Researcher: The target is a four helix bundle protein from Flavobacteriales. Its site mixes greasy helical surface with charged and polar side chains, so how can an antibody Fv cover the first while satisfying the second?

The target sequence is: MIISVKLAPETLFLVHKVLLDEIQTKPADTRAKKALKSILIELFNVFVKKCISYGNSPNGRSRTVNLKYYQADKLCDILCSLLQSASFGMNEYNKLDMLKNELHQKLL

The starting Fv is: VH: EVQLQESGAELVRPGTSVKMSCKAAGYTFTNSYMGWVKQRPGHGLEWIGDINLKNGKINYNEKFKGKATLTADTSSSTAYMQLSSLTSEDSALYYCARRDFFLPIFYDYWGQGTLVTVSA VL: DIVMTQSPASLSASVGETVTITCRASENINKFLTWYQQKQGKSPQLLVYNADSLAEGVPSRFSGSGSGTQFSLKINSLQPEDFGSYYCQHTLTLPFTFGTGTKLEIK

The two are predicted to dock like this:
Amino acid sequence: MIISVKLAPETLFLVHKVLLDEIQTKPADTRAKKALKSILIELFNVFVKKCISYGNSPNGRSRTVNLKYYQADKLCDILCSLLQSASFGMNEYNKLDMLKNELHQKLL
Amino acid sequence: EVQLQESGAELVRPGTSVKMSCKAAGYTFTNSYMGWVKQRPGHGLEWIGDINLKNGKINYNEKFKGKATLTADTSSSTAYMQLSSLTSEDSALYYCARRDFFLPIFYDYWGQGTLVTVSA
Amino acid sequence: DIVMTQSPASLSASVGETVTITCRASENINKFLTWYQQKQGKSPQLLVYNADSLAEGVPSRFSGSGSGTQFSLKINSLQPEDFGSYYCQHTLTLPFTFGTGTKLEIK
Repeated sequence: MIISVKLAPETLFLVHKVLLDEIQTKPADTRAKKALKSILIELFNVFVKKCISYGNSPNGRSRTVNLKYYQADKLCDILCSLLQSASFGMNEYNKLDMLKNELHQKLL
Repeated sequence: EVQLQESGAELVRPGTSVKMSCKAAGYTFTNSYMGWVKQRPGHGLEWIGDINLKNGKINYNEKFKGKATLTADTSSSTAYMQLSSLTSEDSALYYCARRDFFLPIFYDYWGQGTLVTVSA
Repeated sequence: DIVMTQSPASLSASVGETVTITCRASENINKFLTWYQQKQGKSPQLLVYNADSLAEGVPSRFSGSGSGTQFSLKINSLQPEDFGSYYCQHTLTLPFTFGTGTKLEIK
């Protein structure tokens, strides 16, 4: 089951950075946290491929990101957690919140 | 054109502190991390830490906690590193390097290095 | 900490030869691997990121490969400007450690 979202370049790059920050800064010292980090790395690899591809042809157009159901579910969870606990500027917050809500609807 | 200009060489005595600067130009300073890297002959490159220039969060290599202090002044687009309680082991070339928010998995621009010599 | 080990530590080669430098991580770092080139007396410069993506302006004779714990940097048809030191670095988790370095010298 594939969940697809169409992302403007700014949102695409914001999400991949948010995922990378989680990967790089959060410890994975338990089996459960290691399992979560493995999914975060998969998600990041999906997004970074799109970011690199966009960088090769920066045309301002949105890109479609295709996620497996469990990837979309985990991304939605991560965004929800970060929007509650992390400090974002208003523009970044709104972009992440809109994506979280889109994912939530598509996962129903 | 992205440029990172580091402060000049320092000759200092053991037990003192030194503060070096890295002035950025040609890009939006606050959309990046500034990393710091130590290079000694025969020891390669050592990652000291970095600072998120948007929110001020700092990540240190545990080896350099208590030795290095990272700060920044966004109004002057300048990052700083202070080394405290200097010993001969701190004699090295110190680079600043940018990790851009665009693809923050590498350091794409490096300063020219600040040479620190600790001599009794 | 993730230990990054490069091989060989030193390498002599002639202009026109093809060489391969390797980097090994003590833990799985996926593709979070970057290669830098440092010419004598200069700052490091980005060559390859995400294990196999060439940085802008890097000649196509450079190529990176690998995933997990084993990575390679290949230089086809060496040019005089390619001599210097090469470092790998991981950026999976803090601290972002560098490899031990490989010095590439002209034969």

Modeller: The structures and binding effects here are computed estimates that only experiments could confirm. Numbering runs sequentially along each chain, without an antibody scheme.

Researcher: Heavy-chain Y33 hydrogen-bonds to target D21. In the first round, does Y33F reduce the Fv's hold?

Modeller: Yes, the predicted hold is greatly reduced, and no reliable pose emerges. Only the hydroxyl is removed, so its bond to D21 probably matters in this design.

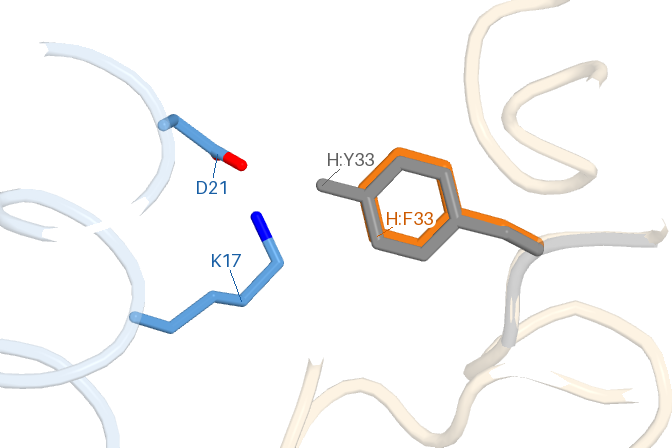
Heavy-chain Y33F near target K17 and D21, with the old side chain gray, the new one orange and target residues blue. Only one of the repeated predictions is pictured each time, with dashes for its possible hydrogen bonds; the text follows the consensus of the predictions, so the two can differ.

Researcher: Assess whether heavy-chain K54R+L103P with light-chain L94V damages binding. K54 forms a salt bridge with target E92, and L103 lies against target I52. L94 shares a backbone hydrogen bond with target Q24 and touches target T25.

Modeller: It does; predicted binding suffers badly, with no dependable pose. Proline could distort the heavy-chain CDR-H3 loop, but the culprit is not isolated.

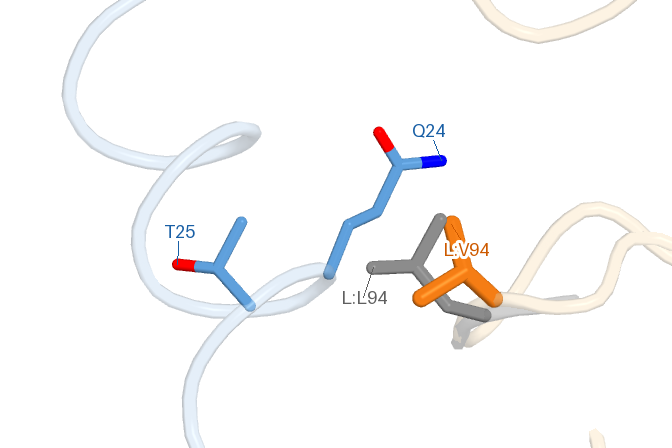
Light-chain L94V near target Q24 and T25.

Researcher: Does heavy-chain G56R+F101Y with light-chain L94K make a stronger partner? G56 has no steady contact, F101 rests on target K17, and L94 meets target Q24 and T25.

Modeller: No, a much weaker one is predicted, and its placement is uncertain. Two added positive charges may suit this lysine-bearing surface poorly.

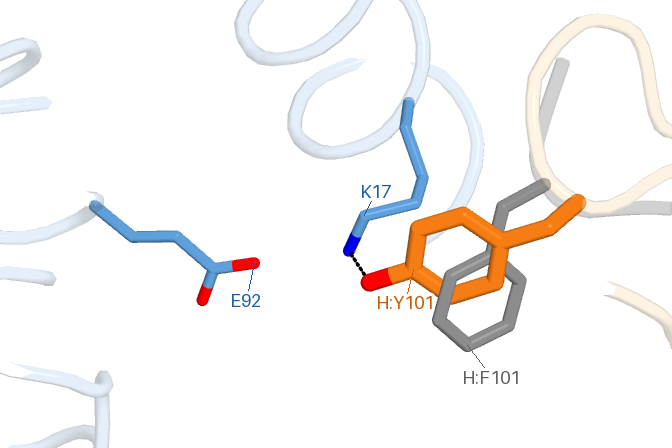
Heavy-chain F101Y near target K17 and E92.

Researcher: Does heavy-chain K54Q+F102M with light-chain F32L loosen the hold? K54 pairs with target E92. F102 touches target F13 and bonds through its backbone to target H16, while F32 covers target L20, I23 and F44.

Modeller: No, the predicted hold becomes firmer, making this the best design so far. Q54 gives up the salt bridge, M102 preserves both contacts, and L32 retains only F44. Light-chain N50 and L92 gain packing on target I52 and I23, respectively. The loops may settle more comfortably, though no single substitution can take credit.

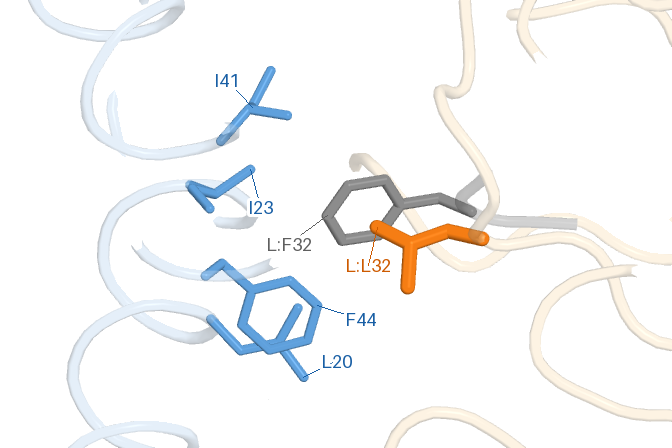
Light-chain F32L near target L20, I23, I41 and F44.

Researcher: Assess whether heavy-chain Y33A with light-chain N30W+L32Y harms binding. Y33 now touches target K17 as well as D21. N30 touches target I41 and hydrogen-bonds to target N45, and L32 meets target F44.

Modeller: It does; modelled binding falls sharply and the pose changes. A33 has no steady contact, W30 lies on target H104, and Y32 bonds to target D77 and touches target C80. Losing polar anchors while adding bulk may disfavor the original site.

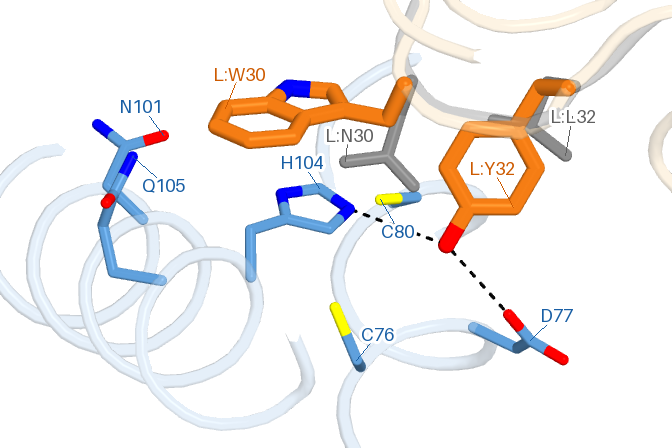
Light-chain N30W+L32Y near target D77, C80 and H104.

Researcher: Light-chain L32 sits against target F44. Does L32W alone give a stronger partner than the best design so far?

Modeller: No, a far weaker one is predicted, without a trustworthy pose. The large indole may be hard to accommodate in this particular design.

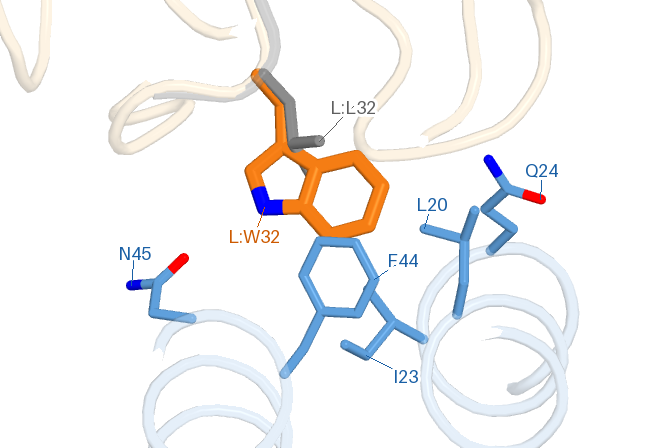
Light-chain L32W near target L20, I23, Q24 and F44.

Researcher: Does heavy-chain R99Y+M102H+P104Q reduce the hold? R99 grazes target Q24, M102 engages target F13 and H16, and P104 nestles against target H16 and L20.

Modeller: Yes, the computed hold drops steeply, and no pose is convincing. Polar replacements at 102 and 104 probably suit this greasy patch poorly, and the proline may help shape the loop.

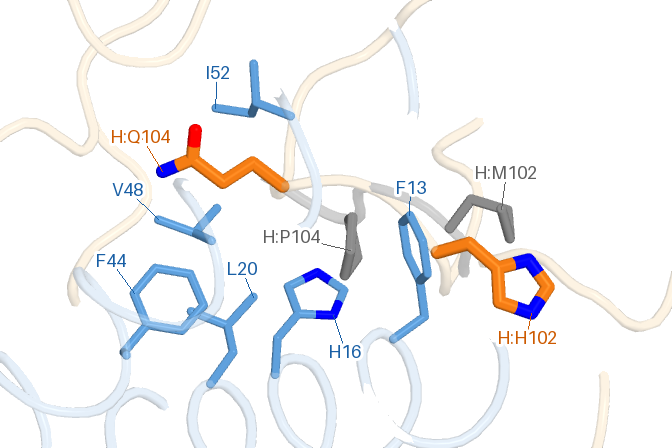
Heavy-chain M102H+P104Q near target F13, H16 and L20.

Researcher: Assess whether heavy-chain L103E+I105V with light-chain Y49W damages binding. L103 and Y49 both contact target I52, while I105 covers target L20 and F44.

Modeller: It does; predicted binding is much worse, with no settled pose. Burying glutamate against hydrocarbon is costly, making it a plausible but unproven cause.

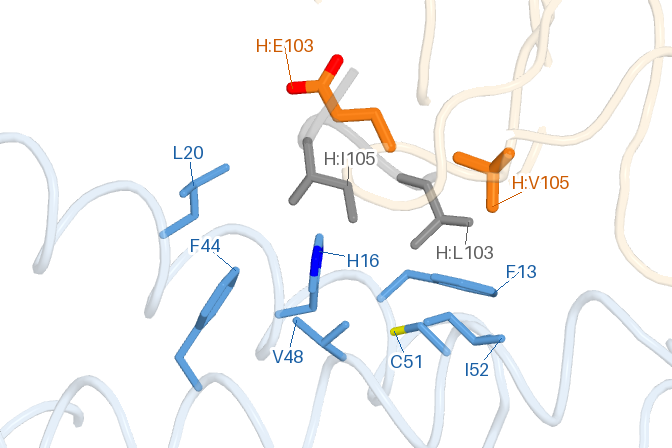
Heavy-chain L103E+I105V near target L20, F44, V48 and I52.

Researcher: Does heavy-chain L103Y+I105L with light-chain N50K make a stronger partner? L103 and N50 touch target I52, and I105 touches target L20 and F44.

Modeller: No, the prediction is a far weaker one that cannot be placed reliably. The patch may demand particular shapes, or reject the added charge.

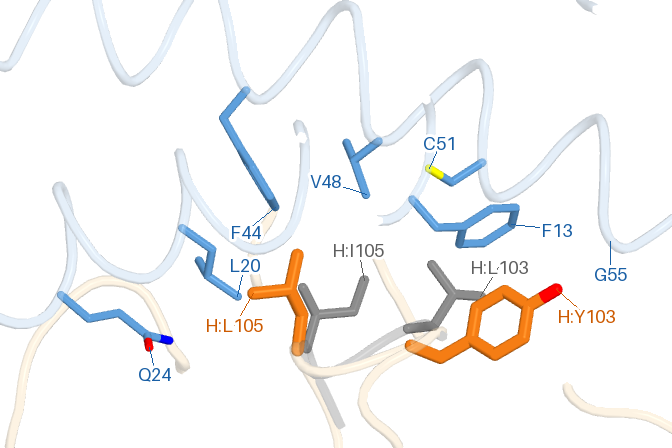
Heavy-chain L103Y+I105L near target L20, F44, V48 and C51.

Researcher: Does heavy-chain Y33I with light-chain S53G+T91I weaken the hold? Y33 contacts target K17 and D21, S53 brushes target I52, and T91 makes a backbone hydrogen bond to target Q24.

Modeller: Yes, the predicted hold is far weaker and the pose unresolved. Losing the tyrosine hydroxyl again could contribute, although the other substitutions cloud the cause.

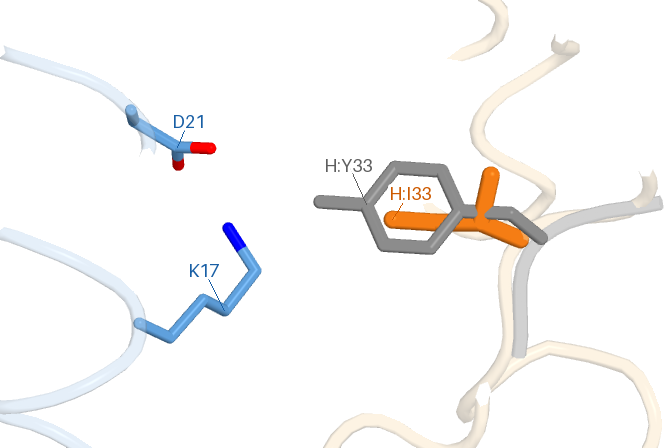
Heavy-chain Y33I near target K17 and D21.

Researcher: Assess whether light-chain L32V, at the contact with target F44, damages binding.

Modeller: It doesn't; predicted binding improves, and this becomes the best design so far. Valine only skims F44, so the contacts do not explain the gain.

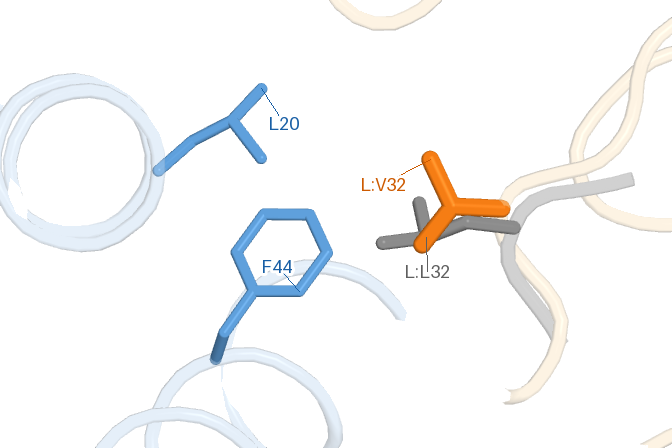
Light-chain L32V near target L20 and F44.

Researcher: Does heavy-chain M102F with light-chain V32F+L94G give a stronger partner? M102 engages target F13 and H16, V32 skims target F44, and L94 meets target Q24 and T25.

Modeller: No, a much weaker one is predicted. F102 keeps the same contacts and F32 spreads over target L20, I23, I41 and F44, but G94 loses the backbone bond to Q24 and the packing on T25. Despite new hydrogen bonds elsewhere, a floppier glycine loop may be costly. Both phenylalanines also undo substitutions carried forward earlier.

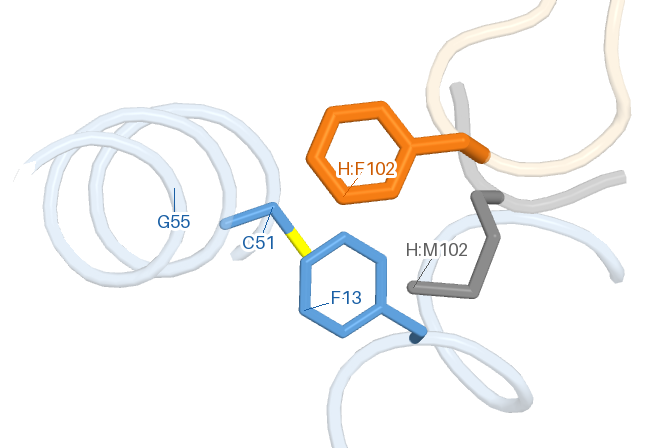
Heavy-chain M102F near target F13, C51 and G55.

Researcher: Does heavy-chain N52D with light-chain V32W+T93L reduce the hold? N52 has no steady contact, V32 skims target F44, and T93 lightly touches target I23, Q24 and K37.

Modeller: No, the modelled hold becomes firmer, giving a new best design so far. D52 forms a salt bridge with target K17, which heavy-chain Q54 now also bonds. W32 covers target L20, I23, Q24 and F44, and L93 lies along target T25, K26 and P27. Heavy-chain Y33 moves onto target L20 and loses its bond to target D21, while light-chain N30 loses its bond to target N45. Charge pairing and broader packing probably outweigh those losses. Tryptophan fared badly alone, so it seems to depend on its companions.

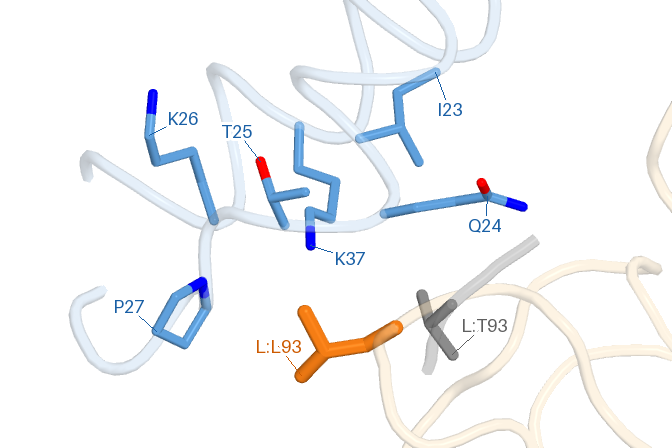
Light-chain T93L near target T25, K26 and P27.

Researcher: Assess whether heavy-chain Y33T+I105V with light-chain F96E harms binding. These positions rest on target L20, F44 and Q24, respectively.

Modeller: It does; computed binding suffers heavily, leaving no credible pose. All three side chains shrink, probably sacrificing packing, and one adds a charge.

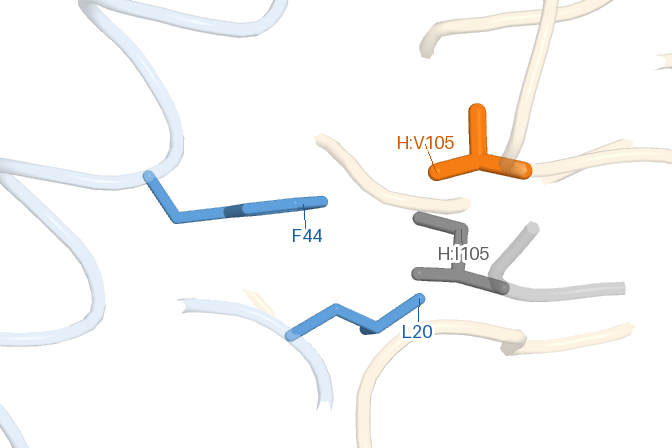
Heavy-chain I105V near target L20 and F44.

Researcher: Heavy-chain R99 just reaches target L20 and Q24. Does R99E make a stronger partner?

Modeller: No, a far weaker one is predicted. E99 touches the same residues just as lightly, but heavy-chain D52 now sits close to target D21, another acid. Heavy-chain Y33 regains its D21 bond, while heavy-chain Q54 and M102 lose their hydrogen bonds to the target. The charge reversal probably makes this region too negative.

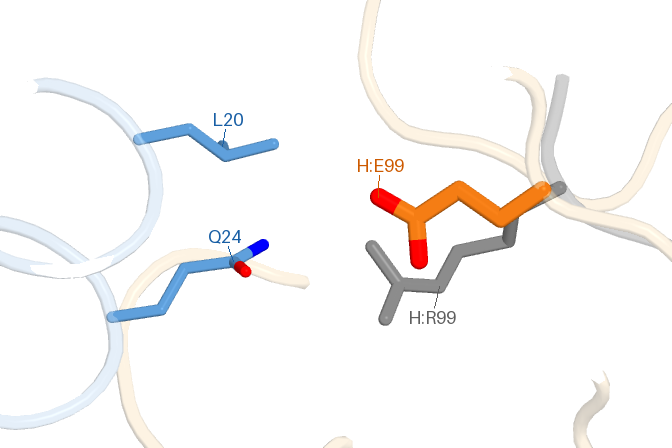
Heavy-chain R99E near target L20 and Q24.

Researcher: Light-chain L92 lies against target I41. Does L92R reduce the hold?

Modeller: Yes, the predicted hold is greatly reduced. R92 still touches I41 but presses against positively charged target K37, and light-chain L93 loses contact with target T25 and K26. Repulsion likely unsettles the loop.

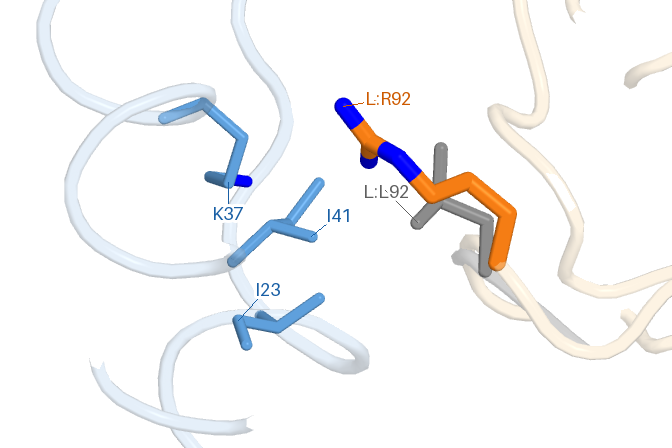
Light-chain L92R near target I23, K37 and I41.

Researcher: Which design is best overall, and what does this target want?

Modeller: The best carries heavy-chain N52D+K54Q+F102M and light-chain F32W+T93L. It has a confidently modelled interface and is predicted to bind far better than the start.

Its sequence is: VH: EVQLQESGAELVRPGTSVKMSCKAAGYTFTNSYMGWVKQRPGHGLEWIGDIDLQNGKINYNEKFKGKATLTADTSSSTAYMQLSSLTSEDSALYYCARRDFMLPIFYDYWGQGTLVTVSA VL: DIVMTQSPASLSASVGETVTITCRASENINKWLTWYQQKQGKSPQLLVYNADSLAEGVPSRFSGSGSGTQFSLKINSLQPEDFGSYYCQHTLLLPFTFGTGTKLEIK

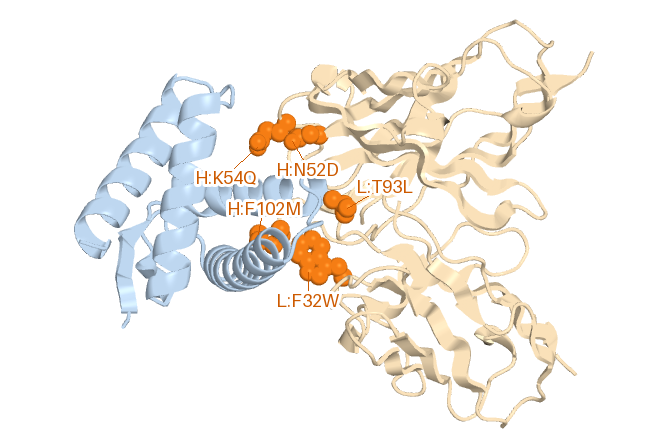
The final complex, with the target pale blue, the binder pale orange and side chains changed from the start as orange spheres.

Modeller: The predictions favor nonpolar heavy-chain M102, L103, P104 and I105 across target F13, L20, F44, V48, C51 and I52, with a backbone bond to target H16. They favor an acid at heavy-chain 52 and a neutral amide at 54 facing target K17, and tyrosine at heavy-chain 33, where every replacement tried fared badly.

Light-chain W32 suits the patch around target L20, I23 and F44, but only with supporting changes. Leucines at light-chain 92 and 93 cover target I41 and the T25 to P27 stretch. Light-chain T91 and L94 hold target Q24 through backbone bonds, with light-chain F96 packed alongside.

The clearest things to avoid are a positive charge at light-chain 92 beside target K37 and an acid at heavy-chain 99. Polar or reshaped side chains at heavy-chain 102 to 105 also look risky, though they were only tried in combinations.